The binder covers a largely helical surface of flagellar assembly protein H from Cyanophyceae. On one side of this surface, an alanine and a methionine form a small nonpolar patch bordered by glutamates and an arginine. On the other, leucines and threonines lie among lysines and a second arginine. The starting design is a minibinder of 77 residues whose first helix meets the former region, whose third meets the latter, and whose second spans both.

The target sequence, which may be one domain of the protein, is: MKTDTIFYTLLQNLPSVLFELLEQSPTLALRYDFSSVEVKELARRIDGVFLPKADFLEEPIYFVEVQFQPDEDLYWRLITEAAVYLNQYKPQRTCQAVVLWAKRSFDPGIPLVYQTLFDAGYIRIIYLDELAEDSASSIGLGIIKLVVASEAEAEQQARNLINRVQQADTANRRNLLELVERMLVYKFSSYSRQELEAMFGLSEWKQTRFYQEVREETRQELKEEVKEEVKEETKLETIPRLFKAGLSIEKIAEALELDIDIVRKVTNKQN

The starting binder sequence is: GEEEVERARQELIELYQRVSNEFIASGNDLSLSIARDMLIFGLREGTLESYRLAIRVIRALQETNREQQAAADAANN

Nothing here has been tested in the laboratory: the structures and all effects on binding are computed predictions. Each mutant is made from the best design so far and compared with it. All substitutions are in the binder, and all residues numbered above 77 belong to the target.

The main point about p.Phe23Leu is that it is predicted to leave the interaction with the target about the same. Neither phenylalanine nor leucine at this position in helix 1 holds a steady contact with the target, so exchanging one hydrophobic side chain for another plausibly matters little to the interface. The substitution is not kept.

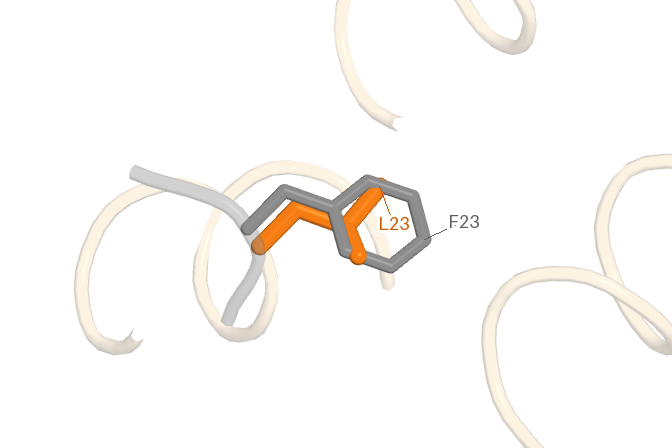
The site of p.Phe23Leu, with the old side chain gray and the new one orange; target residues, blue in the close-ups, are too distant to be drawn here. Only one of the repeated predictions is pictured each time, with dashes for its possible hydrogen bonds; only those that persist from model to model count as bonds in the text.

Probably, p.Ile34Met/p.Arg56Leu leaves the binder holding the target less tightly, according to the prediction. In helix 2, Met34 keeps the isoleucine's contacts with target Arg241 and Leu242 and adds Thr238. In helix 3, however, Leu56 can reproduce neither the arginine's salt bridge to Glu257 nor its hydrogen bond to the Ala255 backbone. Binder Phe41 and Glu49 also lose hold of Lys231. The missing polar contacts are a likely cause, although the two substitutions cannot be judged separately.

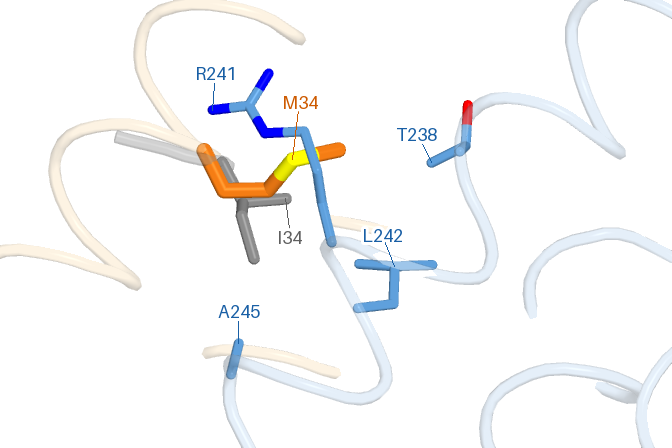
The p.Ile34Met substitution beside target Thr238, Arg241, Leu242 and Ala245.

Mutant p.Tyr16Leu is modelled as a compromised binder. Tyr16, in helix 1, hydrogen-bonds to target Arg159 and rests against Met199, whereas the leucine cannot be placed with confidence. A ring tipped with a hydroxyl seems well suited to this boundary between nonpolar and charged surface.

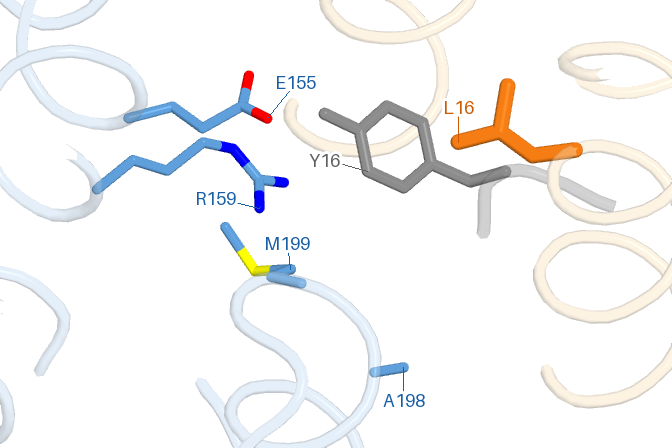
The p.Tyr16Leu substitution with target Glu155, Arg159, Ala198 and Met199.

Against the target, p.Tyr16Glu/p.Met38His is expected to make a worse binder. Glu16 gives up the tyrosine's contacts and only grazes Ala198, forming no salt bridge with Arg159 despite its charge. His38, in helix 2, sits more firmly against Thr238 than the methionine does, while binder Val57 loses contact with Leu242. Removal of the tyrosine may again be responsible, though a cost from His38 is not excluded.

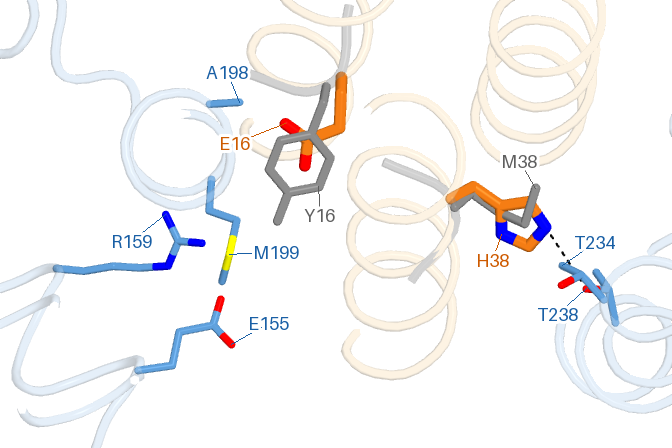
The p.Tyr16Glu/p.Met38His substitutions with target Glu155, Arg159, Ala198, Met199, Thr234 and Thr238.

As far as predicted binding goes, p.Gln17His/p.Leu30Glu is detrimental. Gln17 in helix 1 lies against target Gly201, and Leu30 in helix 2 against Lys244 and Ala245. Neither replacement takes up a well-defined position, so the contacts say little about the cause. One possibility is that glutamate, although opposite in charge to the lysine, is a poor substitute for the leucine's nonpolar surface.

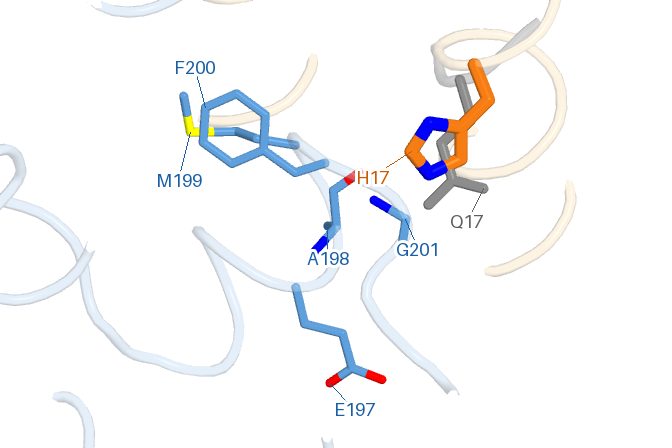
The p.Gln17His substitution beside the target segment from Glu197 to Gly201.

The binder with p.Ile34Tyr/p.Leu61Tyr is expected to bind less avidly than the best design so far, which is still the starting sequence. Tyr34 retains the contact with target Arg241 but loses Leu242, while Tyr61 in helix 3 retains Leu242 and adds Ala245. Binder Leu30 parts from Ala245, Phe41 parts from Lys231, and Ser33 loses its hydrogen bond to Arg241. This pattern suggests that the two rings crowd a region already well filled by aliphatic side chains.

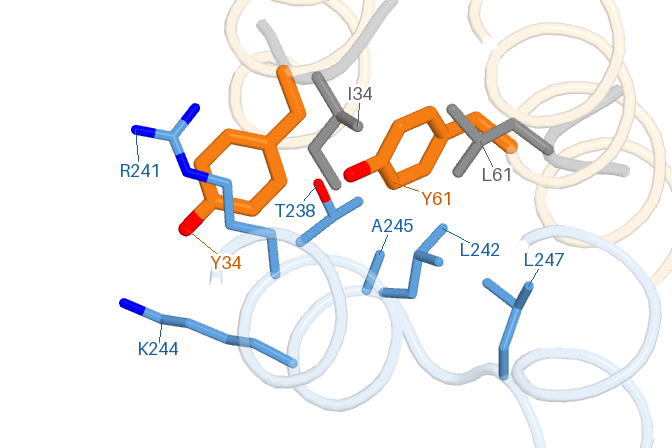
The p.Ile34Tyr/p.Leu61Tyr substitutions around target Arg241, Leu242 and Ala245.

The main point about p.Glu45Leu is that it strengthens the predicted interaction with the target. Both residues, at the end of helix 2, lie against target Lys227 and form a backbone hydrogen bond to it, so the contacts alone do not explain the gain. Leucine may be a better partner for the hydrocarbon stem of the lysine, since it has no charge to be stripped of water. This mutant becomes the best design so far.

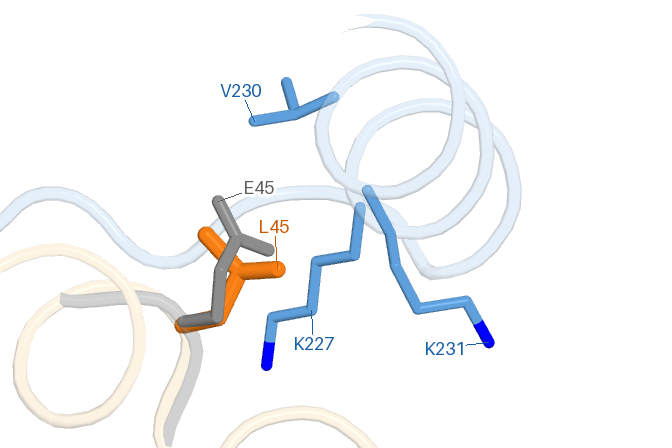
The p.Glu45Leu substitution with target Lys227, Val230 and Lys231.

In the prediction, p.Val57Phe leaves the binder holding the target far less tightly. Val57 in helix 3 touches target Leu242, and the phenylalanine reaches Thr238 and Leu256 as well. More contact therefore need not mean a better fit. The likeliest reading is that the ring is too bulky for a space that valine occupies comfortably.

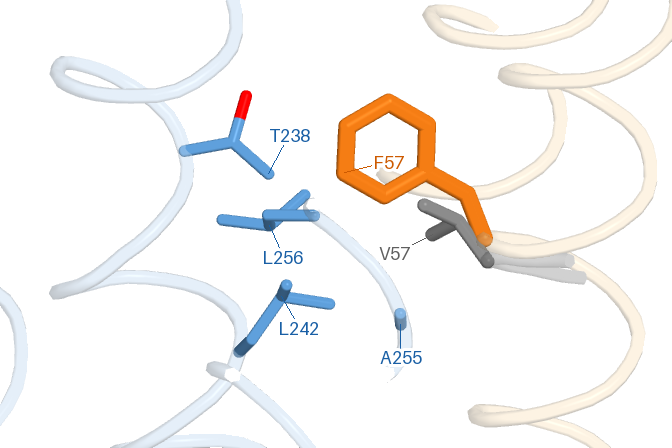
The p.Val57Phe substitution among target Thr238, Leu242, Ala255 and Leu256.

Mutant p.Ser50Asp is modelled as roughly equivalent to the best design so far. Ser50 in helix 3 has no lasting contact with the target, whereas the aspartate forms a salt bridge with Lys231. Binder Glu63 also pairs with Lys251, and Val57 reaches Ala255. Such ion pairs may bring little net benefit because their partners are already well solvated when apart. Serine is retained.

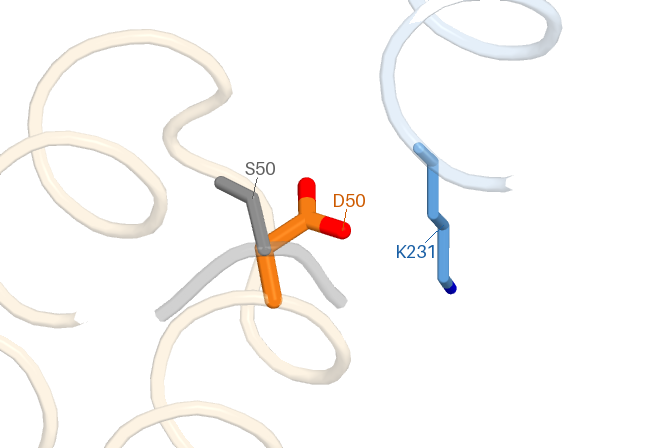
The p.Ser50Asp substitution beside target Lys231.

Against the target, p.Ile13Phe/p.Arg44Tyr is predicted to make a poorer binder. Ile13 in helix 1 rests on target Ala198, and Arg44 in helix 2 forms a salt bridge with Glu195 and a hydrogen bond to the Ser190 backbone. Neither aromatic replacement engages the target steadily. Binder Tyr16, Gln17 and Ile24 also lose contacts with Met199, Ala198 and Arg159, respectively, suggesting that one or both substitutions loosen helix 1 from the target.

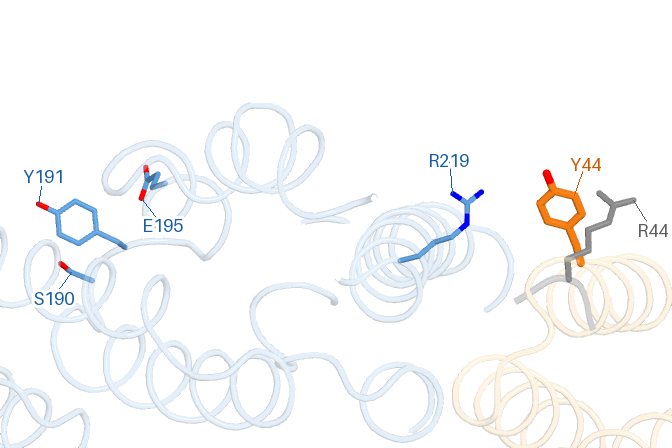
The p.Arg44Tyr substitution with target Ser190, Tyr191, Glu195 and Arg219.

As far as computed binding goes, p.Leu30Met is essentially neutral. Methionine covers target Lys244 and Ala245 as leucine does, although binder Ile24 loses contact with Arg159. The site appears to accept either nonpolar side chain, and leucine stays in the design.

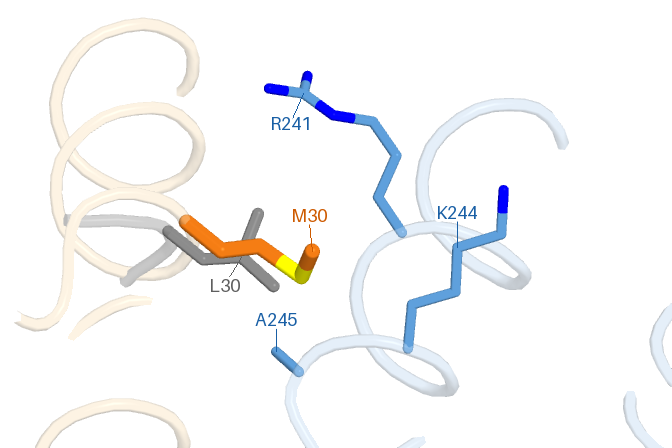
The p.Leu30Met substitution near target Arg241, Lys244 and Ala245.

The binder with p.Asn21Tyr is expected to bind less avidly than the best design so far. Asn21 in helix 1 only brushes target Arg159, and the tyrosine finds no stable partner on the target. So small a change in contacts does not readily account for the result.

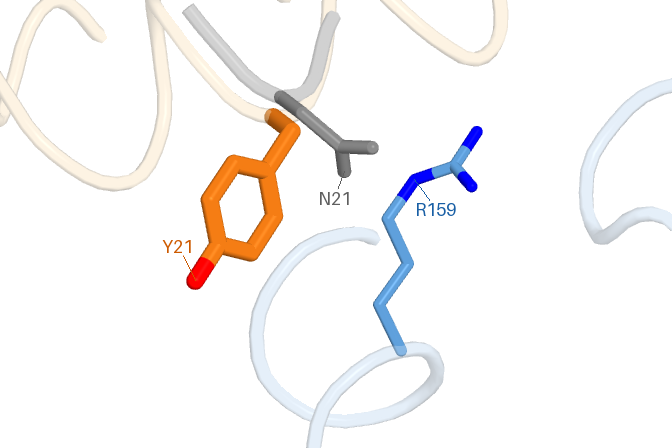
The p.Asn21Tyr substitution near target Arg159.

The point to note about p.Leu43Gln/p.Glu49Asp is that it is predicted to strengthen the interaction. In helix 2, the leucine's packing against target Glu195 gives way to light contact between the glutamine and Gln194, Glu195 and Ala198. In helix 3, Glu49 sits near the like charge of target Glu257 in the parent design, whereas the shorter Asp49 forms a salt bridge with Lys231. Relief of repulsion may contribute, as may a polar residue beside Glu195, but neither substitution is tested alone. Both are carried forward with Leu45.

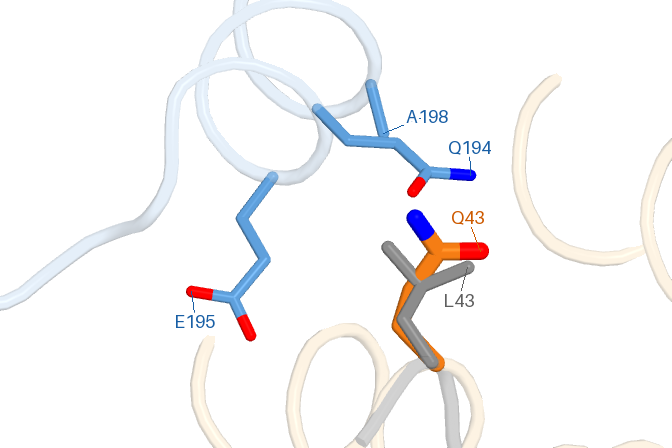
The p.Leu43Gln substitution with target Gln194, Glu195 and Ala198.

Probably, p.Ser20Asp leaves the binder less tightly attached, as computed. Ser20 in helix 1 hydrogen-bonds to target Arg159, but the aspartate makes no steady contact and the binder shifts on the target. Binder Ile13 loses Ala198 and Tyr16 loses Glu155 and Met199, while Leu45 gains Val230. A small neutral hydroxyl may fit here better than a carboxylate, perhaps because target Glu155 lies close to the arginine.

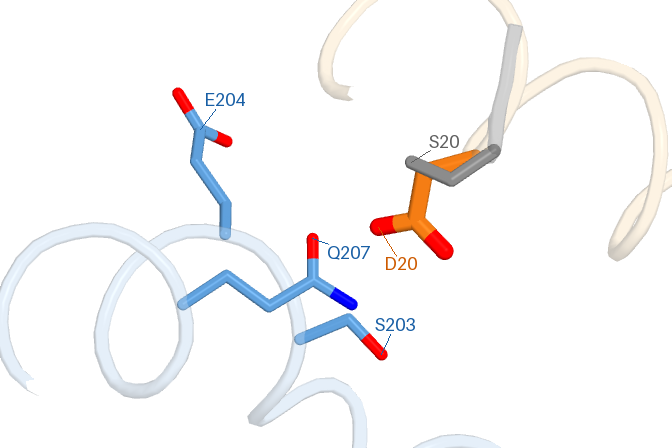
The p.Ser20Asp substitution, with the old binder laid onto the new pose, near target Ser203, Glu204 and Gln207.

Mutant p.Gln43Tyr behaves in the prediction much like the best design so far. The ring packs against target Gln194 and Ala198, which the glutamine only skims, and binder Leu53 gains a contact with Lys231. Closer packing at this position seems to add little, and glutamine is retained.

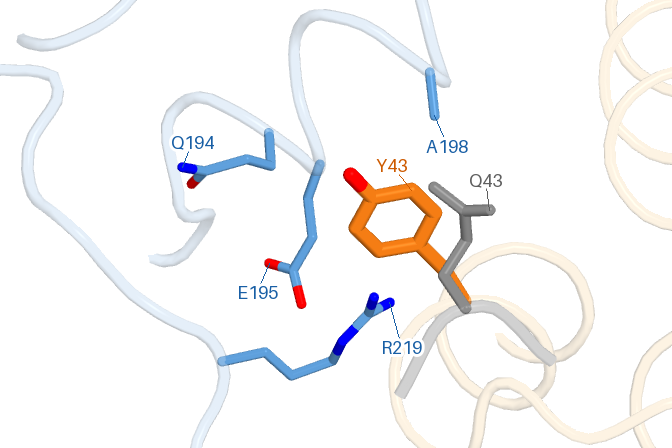
The p.Gln43Tyr substitution with target Gln194, Glu195, Ala198 and Arg219.

The best design overall is p.Leu43Gln/p.Glu45Leu/p.Glu49Asp. It is predicted to bind far better than the starting design, with moderate confidence in the modelled interface. Its sequence is: GEEEVERARQELIELYQRVSNEFIASGNDLSLSIARDMLIFGQRLGTLDSYRLAIRVIRALQETNREQQAAADAANN

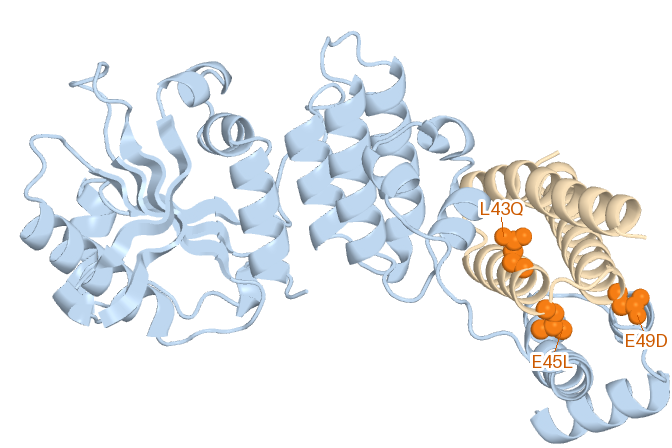
The final complex, with the target pale blue, the binder pale orange and the side chains that differ from the start shown as orange spheres.

Taken together, the predictions favor a binder that covers both nonpolar patches and pairs with the charges around them. At target Ala198 and Met199, this means aliphatic residues at binder positions 13, 39 and 40 and tyrosine at 16. At the rim, binder Ser20 meets Arg159, while Arg36 and Arg44 pair with Glu155 and Glu195. Around target Leu242 and Ala245, the favored side chains at 30, 34, 57 and 61 are nonpolar and of modest size, supported by binder Ser33 and Asp37 at Arg241 and by Arg56 at Glu257. Between the patches, the predictions favor leucine at 45 against target Lys227, and aspartate at 49 near Lys231 in combination with glutamine or tyrosine at 43. Several of these assignments rest only on modelled contacts or paired substitutions.

The predictions argue most strongly against phenylalanine at 57, and also against replacing Tyr16, placing aspartate at 20 or placing tyrosine at 21. Double mutants that remove Arg44 or Arg56, or put tyrosines at 34 and 61, likewise fare worse. On this surface, an added contact or salt bridge is not by itself enough to improve predicted binding.